Scientist: What is the starting design, and how does it sit?

Colleague: It is an antibody Fv against an Imm40 family immunity protein from an uncultured Bacteroides species. Every structure and outcome here is computed, not measured.

Target: MDKLDRVDEIMLRNGISLTKEGLGAWGHNRINSLIAIAKLYNLKVPILGGDVCIMDDKGKFHLTYDNWYCNRNIDESSNDYAQRSCLAAESYIRKYHIEDKQGTILFILVLDIPHRTDFYKDYYNNY

Starting antibody: VH: EVQLVESGGGLVQPGGSLKLSCAASGFTISDKWVHWVRQASGKGLEWVGRIENKLDNYATAYAASMRGRLTISRDDSKNTAFLQMNSLKSDDTAMYYCVIELLRLFTQWGQGTLVTVSS VL: DIVMTQSPLSLSVTPGEPASISCRSSQSLDDGNIPSTVEWYLQKPGQSPQPLIYLITQRASGVPDRFSGSGSGTDFTLKIIRVEAEDAGTYYCMQNSEDPSTFGQGTRLEIK

The two are predicted to dock like this:
Amino acid sequence: MDKLDRVDEIMLRNGISLTKEGLGAWGHNRINSLIAIAKLYNLKVPILGGDVCIMDDKGKFHLTYDNWYCNRNIDESSNDYAQRSCLAAESYIRKYHIEDKQGTILFILVLDIPHRTDFYKDYYNNY
Amino acid sequence: EVQLVESGGGLVQPGGSLKLSCAASGFTISDKWVHWVRQASGKGLEWVGRIENKLDNYATAYAASMRGRLTISRDDSKNTAFLQMNSLKSDDTAMYYCVIELLRLFTQWGQGTLVTVSS
Amino acid sequence: DIVMTQSPLSLSVTPGEPASISCRSSQSLDDGNIPSTVEWYLQKPGQSPQPLIYLITQRASGVPDRFSGSGSGTDFTLKIIRVEAEDAGTYYCMQNSEDPSTFGQGTRLEIK
Repeated sequence: MDKLDRVDEIMLRNGISLTKEGLGAWGHNRINSLIAIAKLYNLKVPILGGDVCIMDDKGKFHLTYDNWYCNRNIDESSNDYAQRSCLAAESYIRKYHIEDKQGTILFILVLDIPHRTDFYKDYYNNY
Repeated sequence: EVQLVESGGGLVQPGGSLKLSCAASGFTISDKWVHWVRQASGKGLEWVGRIENKLDNYATAYAASMRGRLTISRDDSKNTAFLQMNSLKSDDTAMYYCVIELLRLFTQWGQGTLVTVSS
Repeated sequence: DIVMTQSPLSLSVTPGEPASISCRSSQSLDDGNIPSTVEWYLQKPGQSPQPLIYLITQRASGVPDRFSGSGSGTDFTLKIIRVEAEDAGTYYCMQNSEDPSTFGQGTRLEIK
């Protein structure tokens, strides 16, 4: 199985489509985000950063404007960057808290995948 | 070979102190969280505390039963973590395990070091 | 503190038969502001614990696919579809969602 095929399977599994809301991406609740990160860590796929949104009871998405990012360090190998960026995402997501939550917290992982245009195209263009 | 080895256990009187060491070989601990878990003879597992990695600013957390009596530290350059225990009580008698967490899993457990607190 | 309660506390199973161990948390571990994770560990007689399941459903490296984890909210389950002799020992669930991390009291699995 191609590495990109494995990534597509990880991101689509238990994901909630954000395409109807104009985001062109998949959101995952906290546990599914942590599962995805663990798998991406083992595949050495970088996570550039991510965004947080809330899905209300009617299925409407509301951006929190909370986010994180992890830039590659100068002289850092691709494998080291991938794993460090996965740990940064895991740390942010496991510690994320919002006081008066009104809905389901969703995390949108922004990956560094060279040939993955259609799945995240609208997301990157809108951000 | 991958190893995680505790040392520094032994017999100590109530009110005494011990410092346990946890040395890793065959892998690095610098990007991992380190936990201490204890088990009294014939009993279940009890989390004691942890120290987080550099990314998480080496934050620590401790079980309420041990609060104020423990300090967990690490020296990543020596690939080693430590558990300083003070004001020991007889019910602190247990096997103490050093445990590595990566991505929410306690992936590596040491073989344990026995602490006996007795008059 | 979140209390994890295991059931049954002791289990005797014929080789090749299924086993199921339940773990219940004192409060919901569903996603919200609590990072909802439950892990399972096996302690074989005379050994340190070894990982089985993390993030509720994910098998640790080297764990056979006869082991599976499931659950949500307050109710979590470890299943072994065909028990083997090497599965004997004490099984612990653990929550690592909220400090302090807490273990269930253990389930001793014996093989007939």

Numbering runs sequentially along each chain. The site is mostly helical. Heavy-chain Leu103, in CDR-H3, rests against target Ala38, Tyr41, Leu87 and Glu90, while light-chain Leu55, in CDR-L2, covers target Ile31, Leu34 and Ile35. Heavy-chain Glu101 forms a salt bridge with target Arg94, and heavy-chain Glu52 and Asp56 pair with target Lys95. This is our first template.

Scientist: What would you anticipate from heavy-chain Leu103Ile with light-chain Gly32Ala/Tyr54Lys?

Colleague: A large decline in predicted binding, with no reliable pose. Isoleucine branches nearer the backbone and may fit Leu103's site poorly. Light-chain Gly32 had a backbone hydrogen bond to target Arg30, and lysine puts charge where framework Tyr54 met target Ala38. Any of these could matter.

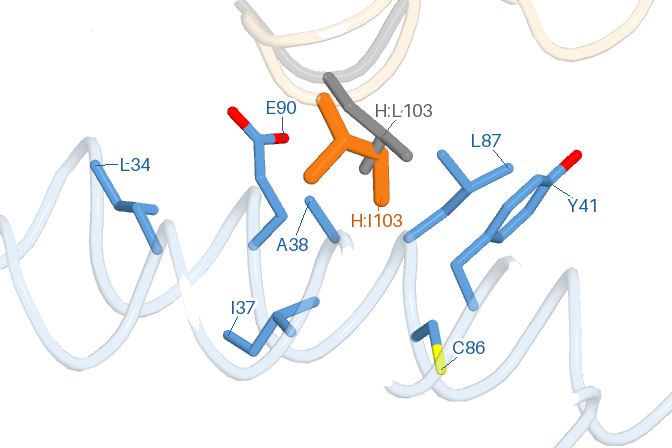
Heavy-chain Leu103Ile near target Ala38, Tyr41 and Leu87, with the old side chain gray, the new one orange and target residues blue. Dashes in these pictures mark polar contacts in a single prediction; the description keeps to bonds found in a majority of the models.

Scientist: Is heavy-chain Leu102Tyr with light-chain Asn33Ile/Tyr54Met a poorer binder than the template?

Colleague: Yes, it is predicted to be far poorer, and its placement is uncertain. Heavy-chain Leu102 lay against target Tyr41. Light-chain Asn33, in CDR-L1, touched target His97 and hydrogen-bonded to the backbone of Ile98, which an isoleucine side chain cannot do.

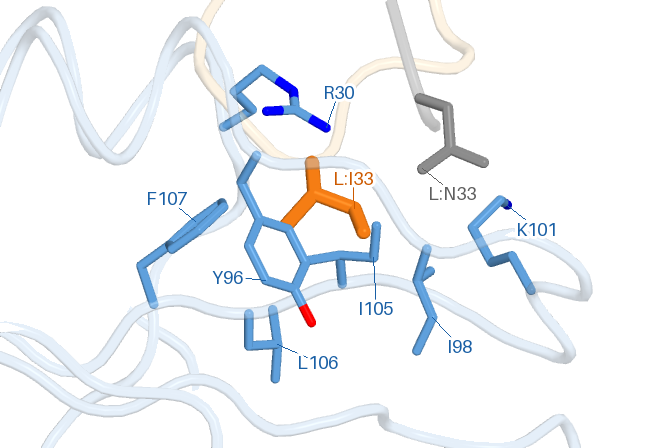
Light-chain Asn33Ile, overlaid on the template's pose, near target Arg30, Ile98 and Lys101.

Scientist: How would you classify heavy-chain Asp56Ser with light-chain Asn33Glu/Pro35Trp?

Colleague: Predicted binding decreases. Heavy-chain Ser56, in CDR-H2, keeps the hydrogen bond to target Ser91, but the salt bridge to Lys95 becomes a neutral hydrogen bond. Light-chain Glu33 leaves target His97 and Ile98 for Lys101. Light-chain Trp35 keeps proline's contact with target Arg30 but trades Arg94 for His97. Gly32's bond also disappears, so disturbed CDR-L1 anchoring may contribute.

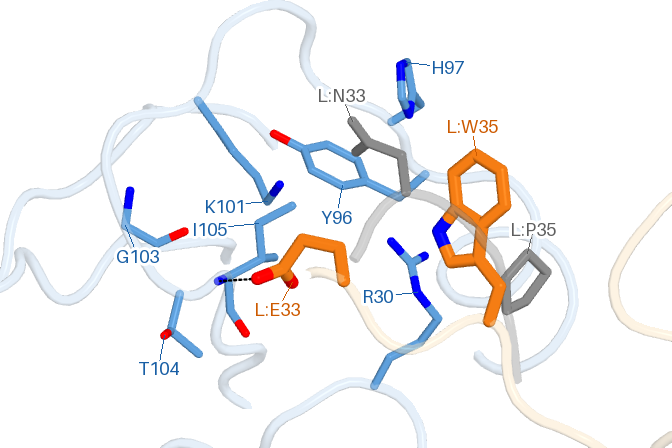
Light-chain Asn33Glu/Pro35Trp near target Arg30, His97 and Lys101, with the template overlaid on the new pose.

Scientist: Is heavy-chain Leu55Phe with light-chain Pro35Met/Tyr54Leu/Leu55Pro an upgrade?

Colleague: No, it's a large predicted downgrade, without a trustworthy pose. Heavy-chain Leu55 touched target Ala88, where phenylalanine needs more room. Proline at light-chain 55 could bend the loop and uncover the hydrophobic patch around target Ile31, but the swaps can't be separated.

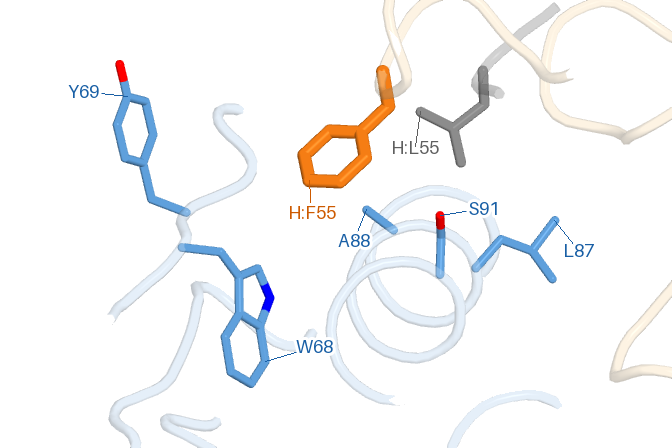
Heavy-chain Leu55Phe near target Leu87, Ala88 and Ser91.

Scientist: What do you expect from heavy-chain Asp56Gly/Leu103Val with light-chain Pro35Glu/Leu55Gln?

Colleague: A steep predicted decline, with no dependable structure. Glycine removes the side chain that bonded to target Ser91 and Lys95, valine shortens the reach toward Tyr41, and glutamine brings a polar group to the Ile31 patch.

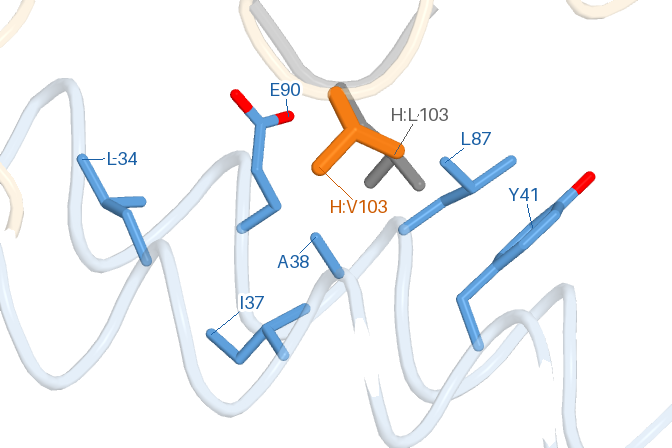
Heavy-chain Leu103Val, overlaid on the template's pose, near target Ala38, Tyr41 and Leu87.

Scientist: Does heavy-chain Asp56Ser/Leu103Pro with light-chain Leu55Thr make a poorer binder?

Colleague: Yes, much poorer in the prediction, and the pose is unresolved. The earlier variant containing Ser56 still had a defined pose, so I suspect the leucine swaps. Proline constrains CDR-H3, and threonine offers less nonpolar surface.

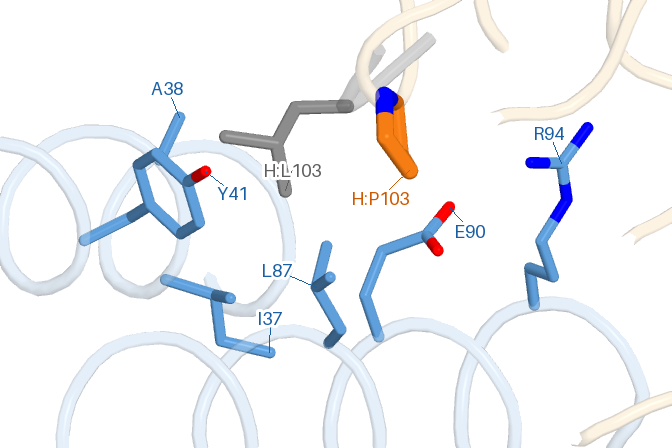
Heavy-chain Leu103Pro, overlaid on the template's pose, near target Ala38, Tyr41 and Glu90.

Scientist: Is binding increased, decreased or unchanged with heavy-chain Leu103Met and light-chain Tyr54Trp/Leu55Gly?

Colleague: Decreased, by the prediction. Flexible heavy-chain Met103 keeps leucine's partners and adds target Ile37 and Cys86. Light-chain Trp54 reaches target Ile35 as well as Ala38, and heavy-chain Arg104 gains target Leu34. But light-chain Gly55 only grazes target Ile31 and Ile35. Uncovering that patch plausibly outweighs the gains.

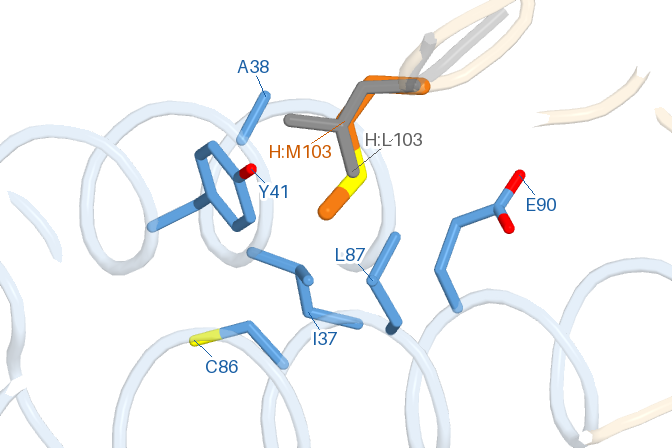
Heavy-chain Leu103Met near target Ile37, Tyr41 and Cys86.

Scientist: Would heavy-chain Trp33Phe/Leu55Val/Asp56Ile be an upgrade?

Colleague: No, a major predicted downgrade. In CDR-H1, Trp33 spanned target Arg94 and Lys95, whereas the smaller Phe33 meets only Arg94. Val55 still touches target Ala88. Ile56 lies against target Ser91 and Lys95 but cannot bond to either, so this polar corner probably loses both ring coverage and bonding.

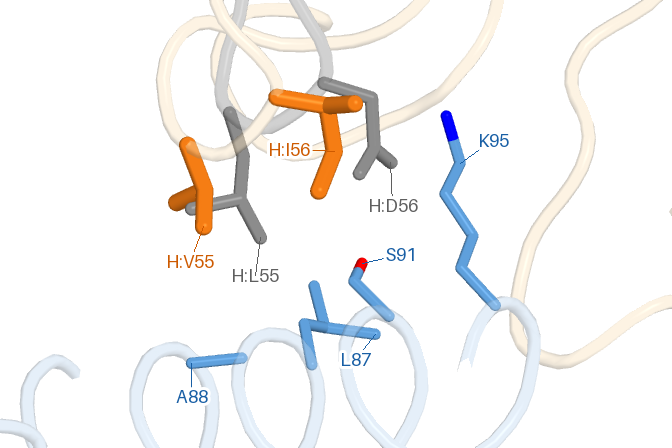
Heavy-chain Leu55Val/Asp56Ile near target Ala88, Ser91 and Lys95.

Scientist: What would you anticipate from heavy-chain Asp56Glu/Leu103Lys with light-chain Ile34Phe/Pro35Gly?

Colleague: A sharp decline in modelled binding, with no convincing pose. Heavy-chain Glu56 keeps its charge, but Lys103 brings a charge into largely hydrophobic surroundings. Glycine may also loosen CDR-L1, where proline rested on target Arg30 and Arg94. None of these variants replaces the starting template.

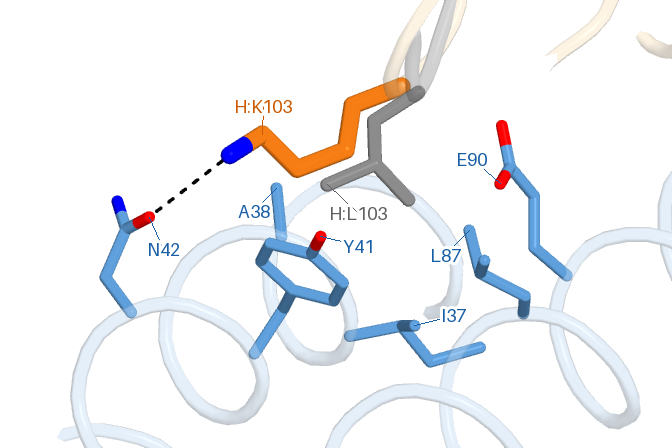
Heavy-chain Leu103Lys near target Ala38, Tyr41 and Glu90.

Scientist: Is heavy-chain Arg104Asn with light-chain Asp31Gln/Pro35Gln poorer than the template?

Colleague: No, it is predicted to bind better, and becomes the template. Heavy-chain Arg104 pressed against target Arg94, positive beside positive. Asn104 removes that pairing and makes a backbone hydrogen bond with target Glu90, although heavy-chain Leu103 loses touch with Glu90. Light-chain 31 goes from glancing contacts to nothing steady, and Gln35 retains only target Arg30. Relieved repulsion is a plausible explanation, though no variant isolates it.

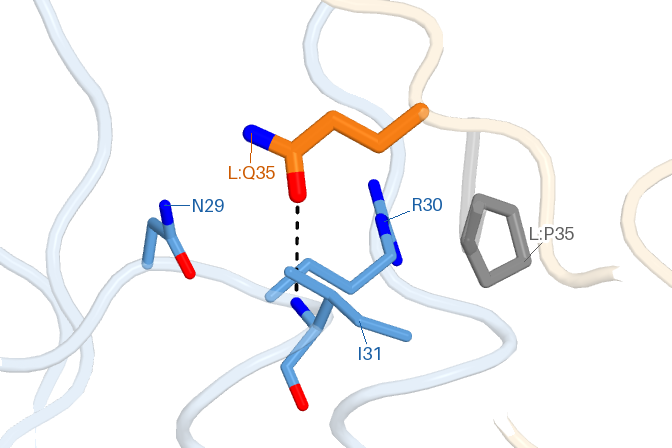
Light-chain Pro35Gln near target Asn29, Arg30 and Ile31, with the previous template overlaid on the new pose.

Scientist: How do you classify heavy-chain Glu101Gly/Asn104Tyr with light-chain Gln35Tyr?

Colleague: Predicted binding is greatly decreased, and no firm pose emerges. Heavy-chain Glu101 sat near the like-charged target Glu90, but it also supplied a salt bridge to Arg94, which glycine cannot make. Either tyrosine might crowd the interface too. The template stays.

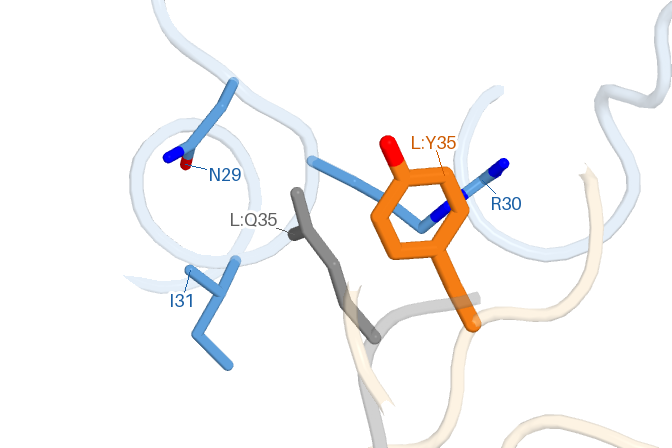
Light-chain Gln35Tyr near target Asn29, Arg30 and Ile31.

Scientist: Is heavy-chain Asn104Val with light-chain Ile34Phe/Leu55His an upgrade?

Colleague: No, it's a large predicted downgrade, so the template holds. Heavy-chain Val104 loses the bond with target Glu90, merely brushing it and Arg94. Light-chain His55, more polar than leucine, keeps target Leu34 and Ile35 but loses Ile31. Light-chain 34 stays marginal, so the other swaps look likelier causes.

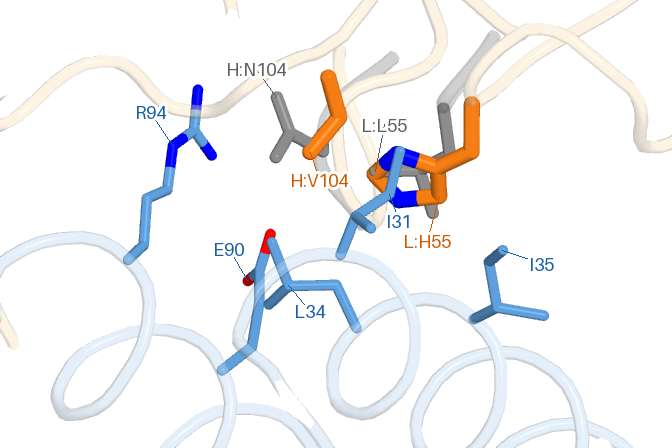
Light-chain Leu55His and heavy-chain Asn104Val near target Ile31, Leu34, Ile35, Glu90 and Arg94.

Scientist: What do you expect from light-chain Gln35Phe/Asn96Glu/Glu98Asp?

Colleague: A predicted improvement, giving a new template. Phe35 extends beyond target Arg30 to Ile31, Leu34 and Arg94; its ring suits hydrophobic residues and arginine's flat face. In CDR-L3, Glu96 turns a faint contact with target Arg94 into a salt bridge, and position 98 now meets target Lys95. Light-chain Asn33 loses some packing with target Ile98. Packing and charge may both help, but tryptophan and tyrosine at 35 appeared in poorer variants, so a ring alone guarantees nothing.

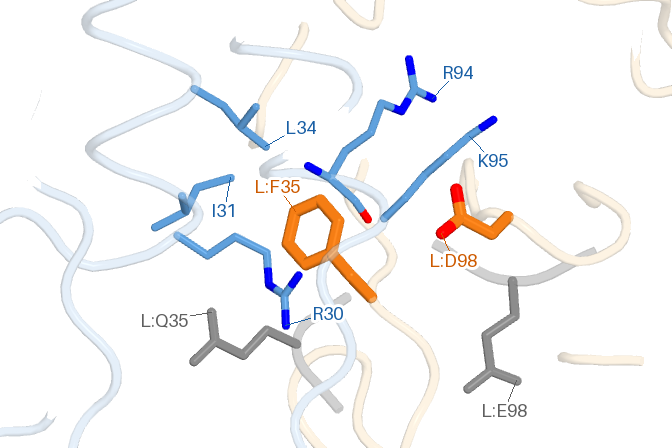
Light-chain Gln35Phe/Glu98Asp near target Arg30, Leu34, Arg94 and Lys95, with the previous template overlaid on the new pose.

Scientist: Is heavy-chain Leu102Phe/Leu105Val with light-chain Ile34Thr/Ile56Met a poorer binder?

Colleague: No, it is predicted to be better, and the swaps are kept. Heavy-chain Phe102 meets target Tyr41 and Leu87, as leucine did, perhaps more snugly. Heavy-chain Val105 and light-chain Met56 make no lasting target contact, and light-chain Thr34 only skims the surface. Elsewhere in the heavy chain, Asn104 gains a hydrogen bond to target Glu90, Glu101 no longer crowds that acid, and Leu55 shifts from target Ala88 to Ser91. Asp56 still touches target Lys95 but loses its salt bridge. The contacts don't single out a cause.

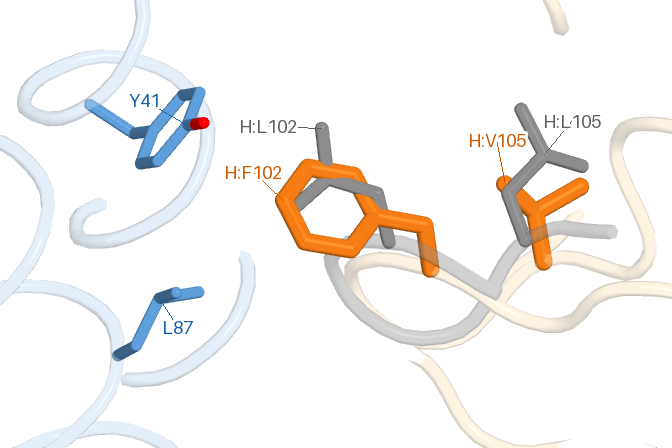
Heavy-chain Leu102Phe/Leu105Val near target Tyr41 and Leu87.

Scientist: Which design is best overall?

Colleague: That last variant, whose interface is confidently modelled and whose predicted binding is far better than the start's. It carries heavy-chain Leu102Phe/Arg104Asn/Leu105Val and light-chain Asp31Gln/Ile34Thr/Pro35Phe/Ile56Met/Asn96Glu/Glu98Asp.

Final antibody: VH: EVQLVESGGGLVQPGGSLKLSCAASGFTISDKWVHWVRQASGKGLEWVGRIENKLDNYATAYAASMRGRLTISRDDSKNTAFLQMNSLKSDDTAMYYCVIEFLNVFTQWGQGTLVTVSS VL: DIVMTQSPLSLSVTPGEPASISCRSSQSLDQGNTFSTVEWYLQKPGQSPQPLIYLMTQRASGVPDRFSGSGSGTDFTLKIIRVEAEDAGTYYCMQESDDPSTFGQGTRLEIK

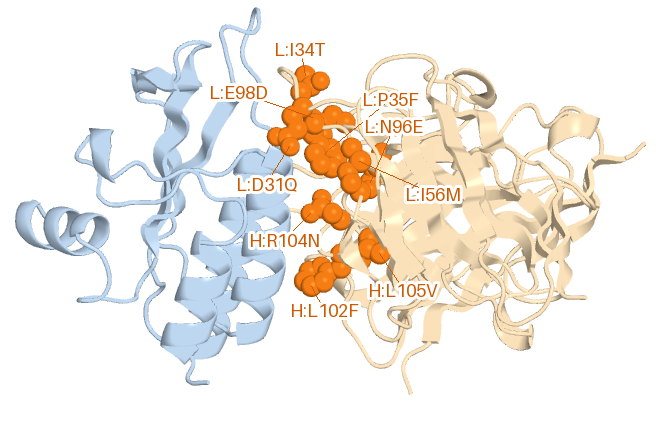
The final complex, with the target pale blue, the antibody pale orange and side chains that differ from the start as orange spheres.

Scientist: So what does this target want?

Colleague: The predictions favor hydrophobic cover on its helices: light-chain Leu55 on target Ile31, Leu34 and Ile35, heavy-chain Phe102 and Leu103 around target Tyr41, and light-chain Phe35 between target Arg30, Leu34 and Arg94.

They also favor acids facing the basic residues, with heavy-chain Glu101 and light-chain Glu96 at target Arg94, and heavy-chain Glu52 at Lys95. Heavy-chain Trp33 lies across both. Small polar residues supply hydrogen bonds: heavy-chain Asp56 to target Ser91, heavy-chain Asn104 to target Glu90 and Arg94, and light-chain Asn33 to target Ile98's backbone. Light-chain Gly32 holds target Arg30 through a backbone bond.

They argue against positive charge beside target Arg94, stripping those polar groups, or replacing heavy-chain Leu103 or light-chain Leu55. Every variant altering either leucine is predicted to be poorer, though because the swaps come in groups, each position's role remains an inference.